# Designing a minibinder against the helical face of FliT

The surface we are concerned with is a long, mostly helical face of the flagellar protein FliT from Cohnella candidum, where charged and polar side chains lie among hydrophobic ones. Our starting design, an 88-residue minibinder, laid its first helix along this face, with some support from its second.

The target sequence: MIRSDVSVHDAFRRMIETSEAILELDLEEEEDAERLGALQARQVALRVHIERAWSSAYRNDPEIHALTEKAYESERQVNDRLKAARQMFSNHLSKIQVGSRMKNAYHHEYSQAEGYFFDRKK

The starting binder: MARSRLLKGAISELKHIFDQRYYIFFVEARSNDDDLADAIEEKRDEMEDFVEDVLENDDLDEEEEEELESVYEEFKEELEELLEELEE

Predicted complex (target, then binder):
């Protein structure tokens, strides 16, 4: 929950910082995958706060415009990072499928599919 | 394993596409309502395309597919409500 006295400006700055923290994660690490969830929840709370505190006065505030554009760009970078991770993981599963006739030989797919670890990027 | 890491990644990606609506709403507030509605429709279409791609190309089981679709339908409904508010 975000305190009601946090300014819209500070909420946007915190959102950008949170996106930057997400971009520094190693999504192959289980701790970092769990941290992704916590950081995303923080971003949801920040967006709710901005929505509640938003007023038409901010439409003409150039600092808000700049913060919003930077936050949007940071969000797109996070989305691109997640897309790249999914693509790498999906490509790995495709290779496993071609190389293995026995789908789900009990838990063989766990050694590779359960990892999601193939989205390592850094 | 109903909650695979692949599913969690797909839901995270879908959530980020959906959440871009906030920036469109705030950034595009300088635009008229028609331009805002068009941008929101673009995000709805992007979510649909994403879900179709995952369902066709990623190896999710039936339960995982149902969960992804459920999340998508919830987000889609929220975007449709926003679009209705933007209509005259």
């Amino acid at each position: 929950m975000i305190r009601s006295d946090v300014s819209v400006h500070d909420a946007f700055r915190r959102m950008i910082e949170t996106s930057e923290a997400i971009l520094e994660l190693d999504l192959e690490e289980e701790e970092d995958a769990e941290r992704l969830g916590a950081l995303q929840a923080r971003q949801v709370a920040l967006r709710v706060h901005i929505e509640r505190a938003w007023s038409s006065a901010y439409r003409n505030d150039p600092e808000i415009h700049a913060l919003t554009e930077k936050a949007y760009e940071s969000e797109r970078q996070v989305n691109d990072r997640l897309k790249a991770a999914r693509q790498m993981f999906s490509n790995h599963l495709s290779k496993i499928q071609v190389g293995s006739r026995m789908k789900n030989a009990y838990h063989h797919e766990y050694s590779q599919a359960e990892g999601y670890f193939f989205d390592r990027k850094k | 394993m109903a909650r695979s890491r692949l599913l969690k990644g797909a839901i995270s990606e879908l959530k980020h596409i959906f959440d871009q609506r906030y920036y469109i709403f705030f950034v595009e507030a300088r635009s008229n309502d028609d331009d805002l509605a068009d941008a929101i429709e673009e995000k709805r279409d992007e979510m649909e395309d994403f879900v179709e791609d995952v369902l066709e190309n990623d190896d999710l089981d039936e339960e995982e597919e149902e969960e992804l679709e459920s999340v998508y339908e919830e987000f889609k409904e929220e975007l449709e409500e926003l679009l209705e508010e933007l209509e005259e």

Every structure and effect I describe was computed rather than measured, with outcomes resting on how a structure prediction rated the interface. At each step, a script made one or more swaps in the best binder so far, which I will call the parent.

## The edges of the site

We began with R5K, which was predicted to underperform the parent. Binder R5, early in helix 1, had hydrogen-bonded to the backbone of target L27, and with lysine there the complex could not be placed reliably. Both residues are positive, so I infer that arginine's reach or its broad hydrogen-bonding head mattered beyond charge.

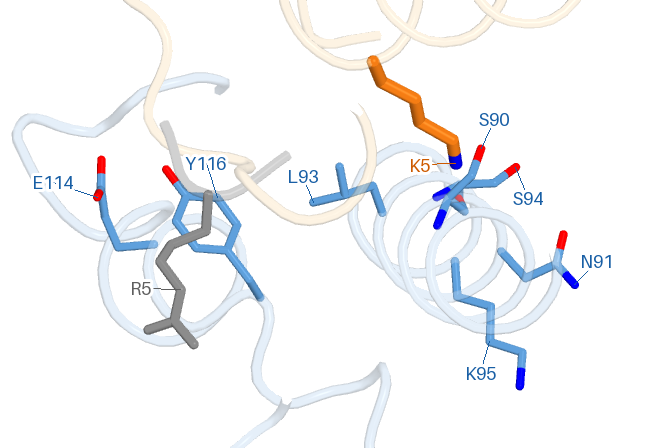
R5K is overlaid on the parent's pose near target S90, L93 and Y116, with the old side chain gray, the new one orange and target residues blue. Throughout, dashed lines are the polar contacts of just the one model drawn; the text counts only contacts that most of the models share.

Due to M1S+R5T+V27G+F50L, the modelled interaction was undermined, and no dependable arrangement emerged. Binder M1 had lacked a steady partner, but the other swaps removed the arginine at 5, the valine against target T68 and the helix 2 phenylalanine against target R86. Any of these could have contributed.

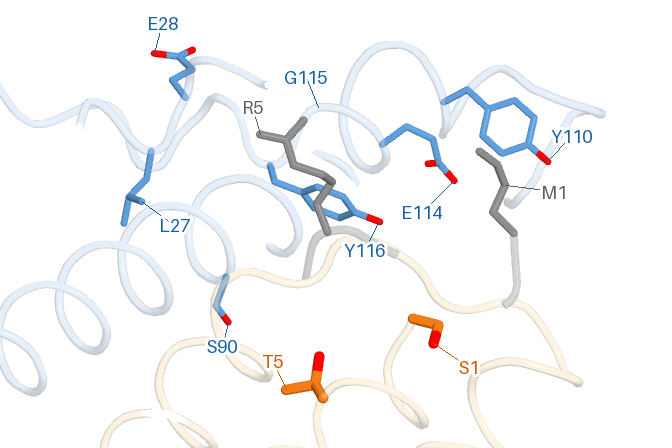
R5T and M1S are laid onto the parent's pose, with target L27, E28 and S90.

If I had to sum up the prediction for D59N in a word, it would be neutral. This binder loop residue had only grazed target L93 and Q97, and asparagine found no lasting contact. Although the pose shifted, the charge here seemed dispensable. The starting design remained the parent.

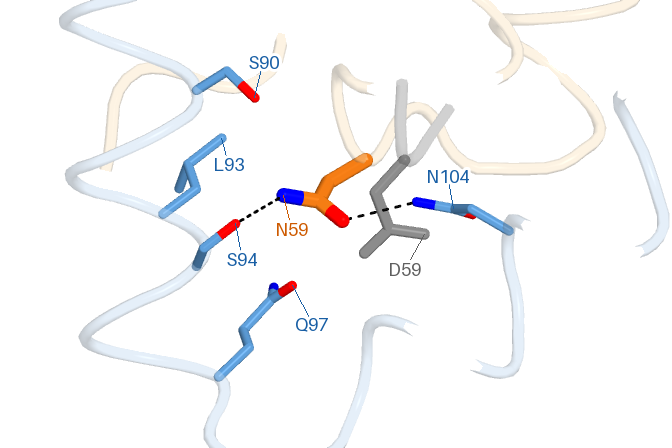
D59N is shown with target S90, L93 and Q97.

## Along the body of helix 1

When H16S+Q20L+Y22W+R30V went into the binder, predicted affinity rose. Binder H16 had hydrogen-bonded to target Q40 and E75; in a shifted pose, the smaller serine bonded to target E75 and N79. Binder L20 kept glutamine's contact with target Y72 and also lay against E75, R76 and N79, a reminder that polar side chains have carbon stems a leucine can rest on.

Binder W22 preserved tyrosine's contact with target R47 and hydrogen bond to E51, while its larger ring reached the target's hydrophobic F12 and I50. Binder V30 gave up arginine's links to target H65 and E69. Broader nonpolar contact may have outweighed that loss, but I cannot credit any one swap. All four were carried forward.

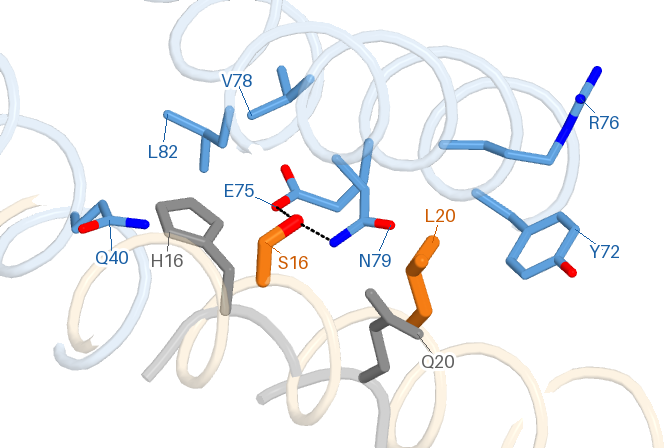
H16S and Q20L appear among target Q40, Y72, E75, R76 and N79.

The status of A2M+Y23Q+F26Y+E65V was diminished predicted affinity, with no trustworthy pose. Binder A2 had touched target L93, and binder E65 had no regular partner. My suspicion falls on the rings, since binder Y23 had nestled among target M15, A71, Y72 and E75, and binder F26 against target I50, E51 and W54. Both replacements were more polar, though neither was tested alone.

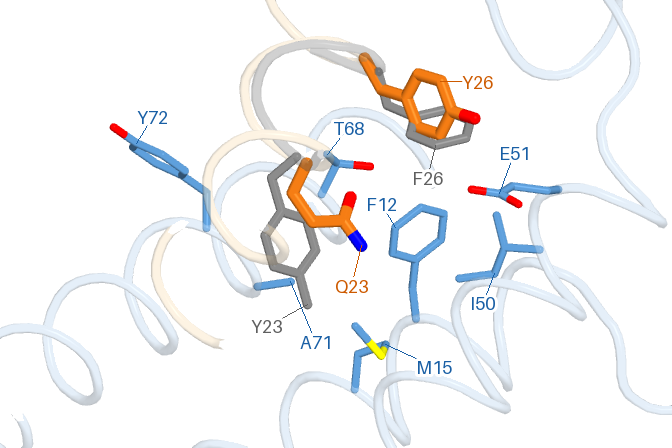
Y23Q and F26Y are superimposed on the parent's pose beside target M15, I50, E51 and Y72.

It would seem that F18I left modelled affinity far lower. Binder F18 had merely brushed target R47, yet the variant could not be positioned with confidence. The contacts do not explain this. Perhaps the branched isoleucine disturbed the binder's own helix or core.

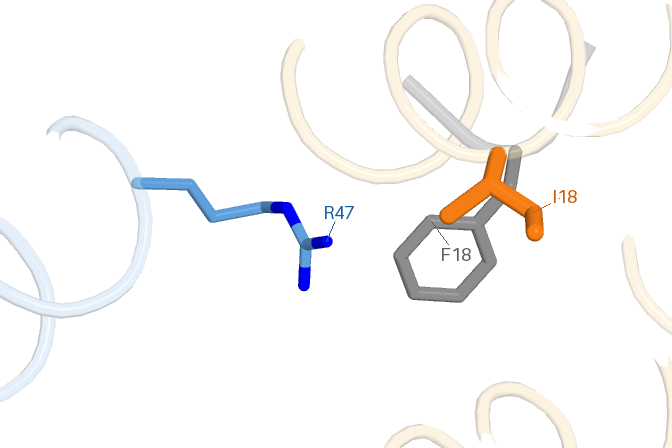
F18I is drawn beside target R47.

The set R5F+E13M+D19I+Y23I was predicted to underperform the parent by a wide margin, and its placement was uncertain. In the parent, binder E13 and D19 had formed salt bridges with target R86 and R47, respectively, while binder R5 bonded to the backbone of target E28. Hydrophobic side chains can do none of this, which plausibly hurt, as may the loss of the ring at binder position 23.

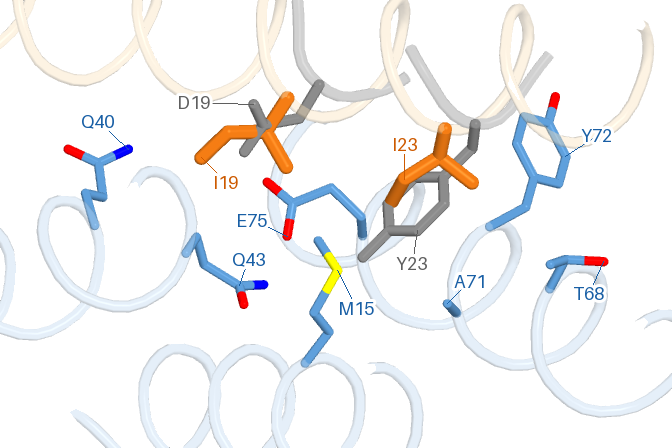
Y23I and D19I are shown with target M15, Q40, Y72 and E75.

## Helix 1 between target Q40 and F89

Due to G9V, the predicted interaction was greatly reinforced. Glycine had made no steady contact, whereas valine settled against target L82, A85, R86 and F89. Nearby, binder R5 gained contact with target E28 and A33, and binder L6 with target R86. The likely explanation is that a compact hydrophobic side chain filled a vacant, largely nonpolar hollow. This single swap gave us a new parent.

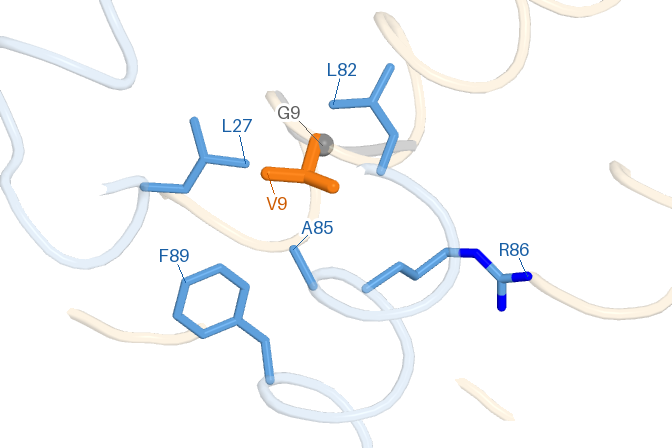
G9V faces target L82, A85, R86 and F89, with the old binder laid onto the new pose.

My word for S12H would be worse, and in the prediction much worse. Histidine kept serine's hydrogen bonds to target Q40 and its contact with target L36, but no longer touched target L82. The pose moved, and binder R5 stopped resting against target E28. I suspect the ring needed more room than this spot offered.

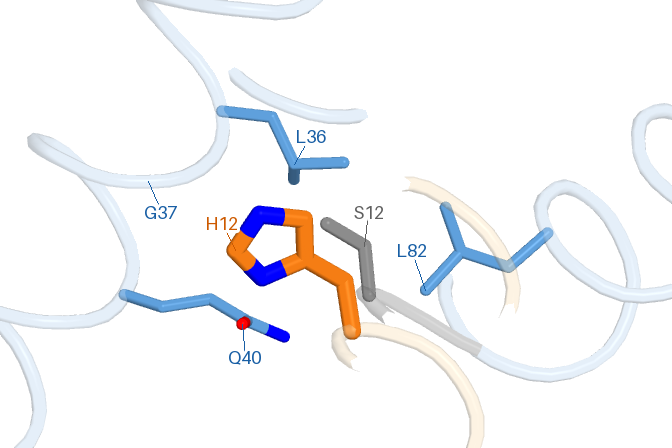
S12H is seen with target L36, G37, Q40 and L82.

When S16Y was put into the binder, computed affinity fell. Tyrosine spread across target Q40, E75, V78, N79 and L82 and bonded to target Q43, but serine's hydrogen bonds to target E75 and N79 disappeared. As the pose shifted, binder V9 also came away from target A85 and F89. Extra contact in one place apparently cost a better fit elsewhere.

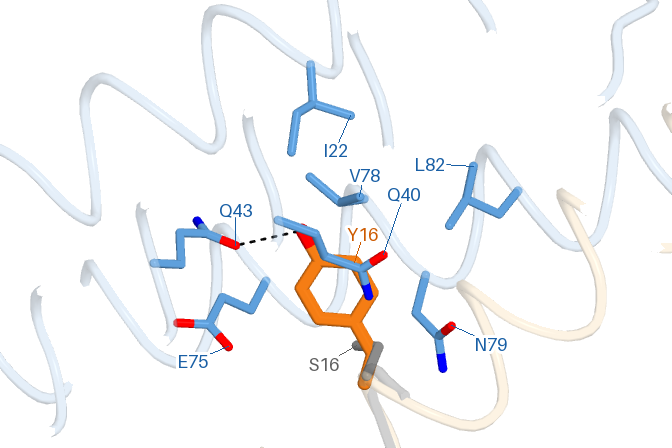
S16Y sits among target Q40, Q43, E75 and N79, with the old binder overlaid on the new pose.

## The polar contacts around target R86 and E75

For D53Y, the verdict was reduced predicted affinity relative to the parent. Binder D53, on helix 2, had formed a salt bridge with target R86, which tyrosine scarcely reached. Binder E13 and D58 also paired with that arginine, but the result suggests they did not make this negative charge redundant.

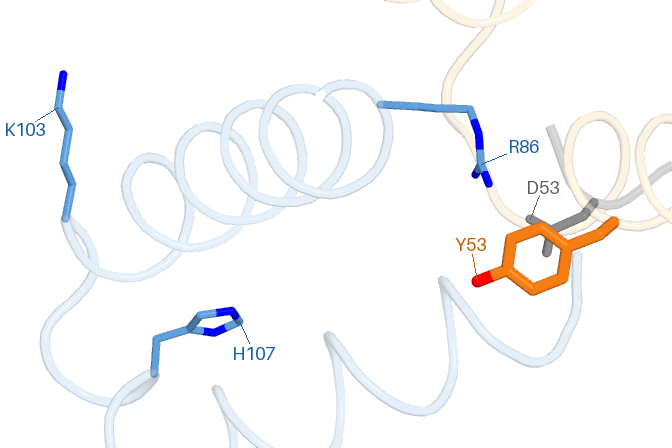
D53Y is displayed with target R86, K103 and H107.

S16N, it seemed, left expected affinity lower. Asparagine bonded to the backbone of target E75 and still touched target N79, but serine's hydrogen bond to N79 was gone, as was binder L20's contact with that residue. Even a modestly larger polar group appeared to suit this position less well than serine.

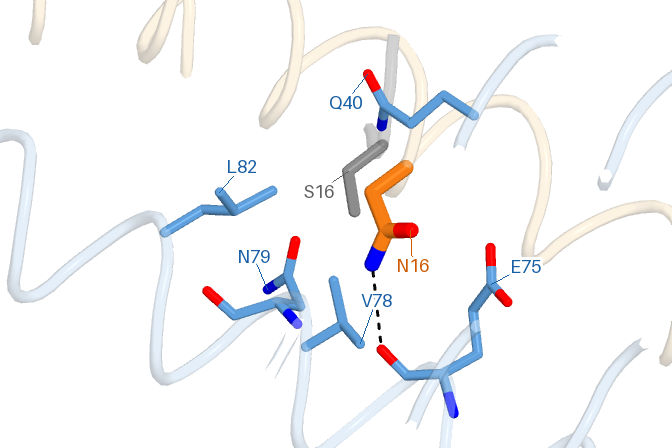
S16N is pictured near target E75, V78 and N79.

Taken together, K15L+S16H+D19Q+F26K fell far short of the parent in the prediction. Binder L15 added contact with target V44, and binder H16 bonded to target Q40 and E75 but lost N79. Binder Q19 traded the salt bridge with target R47 for hydrogen bonds, while binder K26 paired with target E51 and let go of I50. The new polar contacts may have been poor compensation for the old fit, though the swaps cannot be judged separately.

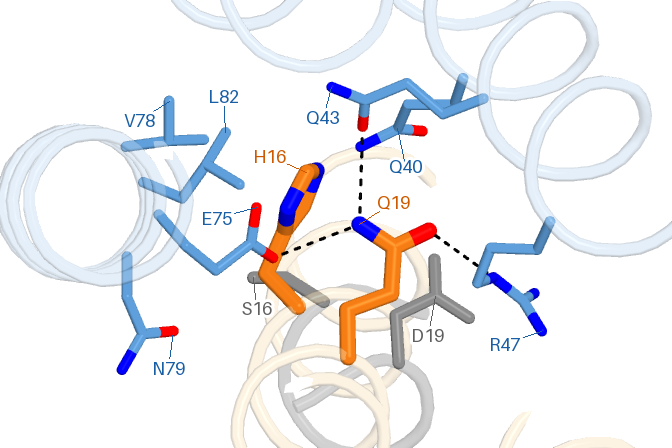
S16H and D19Q are drawn with target Q40, Q43, R47, E75 and N79.

## The ends of helix 1 and the adjoining loop

Owing to R5N+E13I+W22L+E42Q, the computed interaction was weakened. Binder N5 still reached the target backbone, now at L27, but lost contact with target E28 and A33. Binder I13 kept its neighbours while forfeiting the salt bridge to target R86. Binder L22 only skimmed target R47, where tryptophan had also covered F12, M15 and I50. Binder position 42 stayed out of the interface, so the other three swaps were the likelier causes.

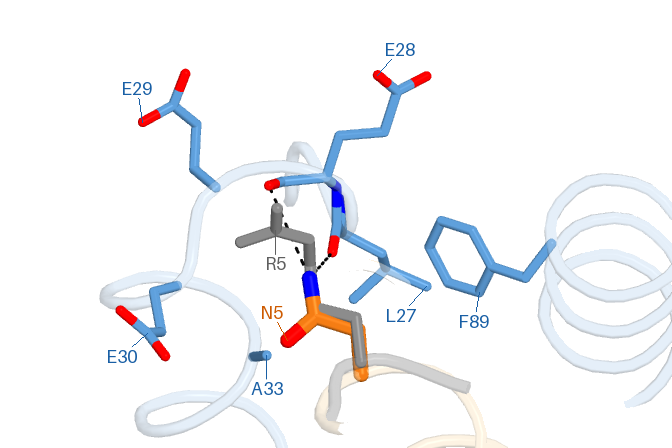
R5N appears alongside target L27, E28, A33 and F89.

Summed up briefly, L6F+Y23Q+E28W+D59S was predicted to be far worse. Binder F6 met the same partners as leucine, W28 found no steady ones, and S59 remained marginal. Binder Q23 lost tyrosine's contact with target M15. In the altered pose, binder W22 left target F12 and I50, and binder D58 lost its salt bridge to target R86. The tyrosine may have helped seat its neighbour, but this step did not isolate it.

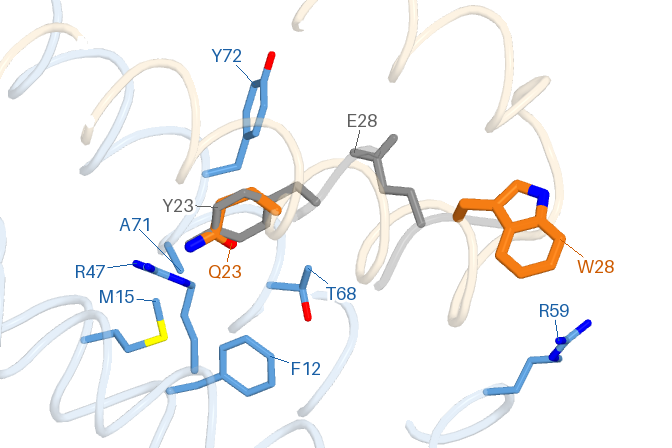
Y23Q and E28W are shown with target F12, M15, R59, A71 and Y72.

When A29D entered the binder, predicted affinity went up. Alanine, in the loop after helix 1, had had no consistent partner. Aspartate lay against target R59 and formed a salt bridge with it, which presumably outweighed binder F26's lost contact with target I50. This variant became the parent.

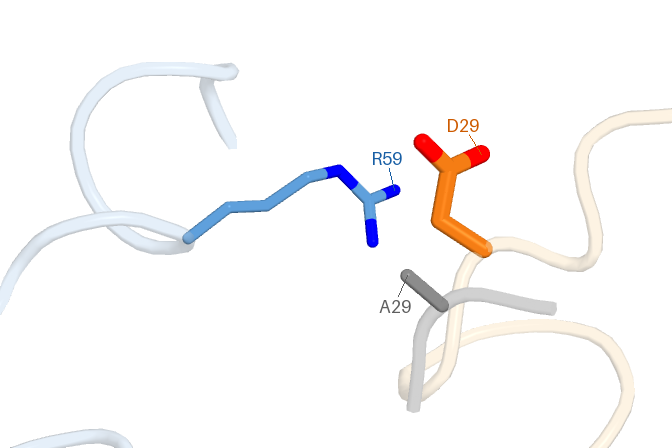
A29D is viewed next to target R59.

The status of D29V was sharply diminished predicted affinity, so aspartate stayed. Valine could not pair with target R59 and held no steady contact. Binder Y23 also lost target T68, while binder A2 and L6 gained target L93. The missing charge probably mattered, but alanine had lacked it too, so the size of the drop may also reflect a branched residue fitting this loop poorly.

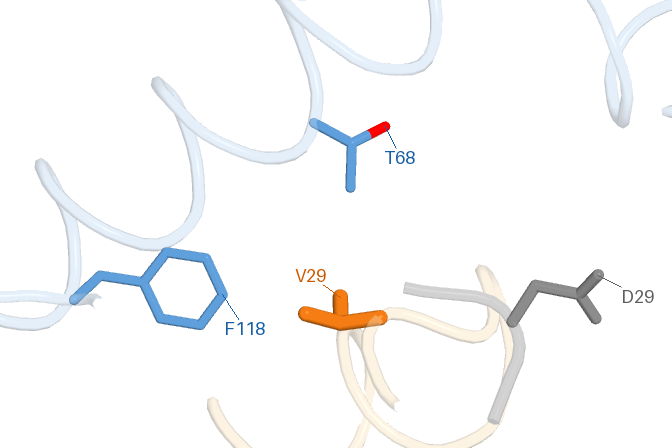
D29V is shown with target T68 and F118, the old binder laid onto the new pose.

## The interface as a whole

The best design carried G9V+H16S+Q20L+Y22W+A29D+R30V. It was predicted to bind far better than the start, and its interface was modelled with confidence.

Its sequence: MARSRLLKVAISELKSIFDLRWYIFFVEDVSNDDDLADAIEEKRDEMEDFVEDVLENDDLDEEEEEELESVYEEFKEELEELLEELEE

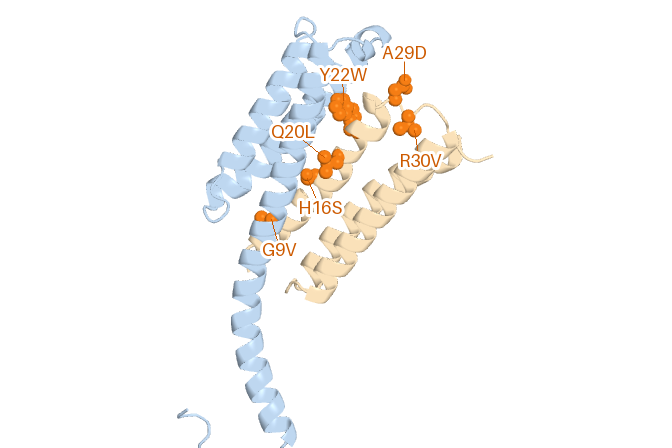
The whole final complex shows the target in pale blue and the binder in pale orange, with side chains that differ from the start as orange spheres.

So what does this face of FliT want? The predictions favor a helix with a compact hydrophobic residue at binder position 9, against target L82, A85 and F89, and small hydrogen-bonding serines at 12 and 16, facing target Q40, E75 and N79. They favor arginine at binder position 5 for the target's loop backbone, and aspartates at binder positions 29 and 53 for target R59 and R86. Single swaps support each of these choices.

On the weaker evidence of combined swaps, they also favor acids at binder positions 13 and 19, opposite target R86 and R47, and a nonpolar cluster of binder L20, W22, Y23 and F26 across target Y72, F12, I50 and W54.

They argue against adding bulk at binder positions 12 or 16, removing the acids that meet the target's arginines, and shrinking the aromatic side chains. That includes binder F18, which seemed to matter even though it hardly met the target.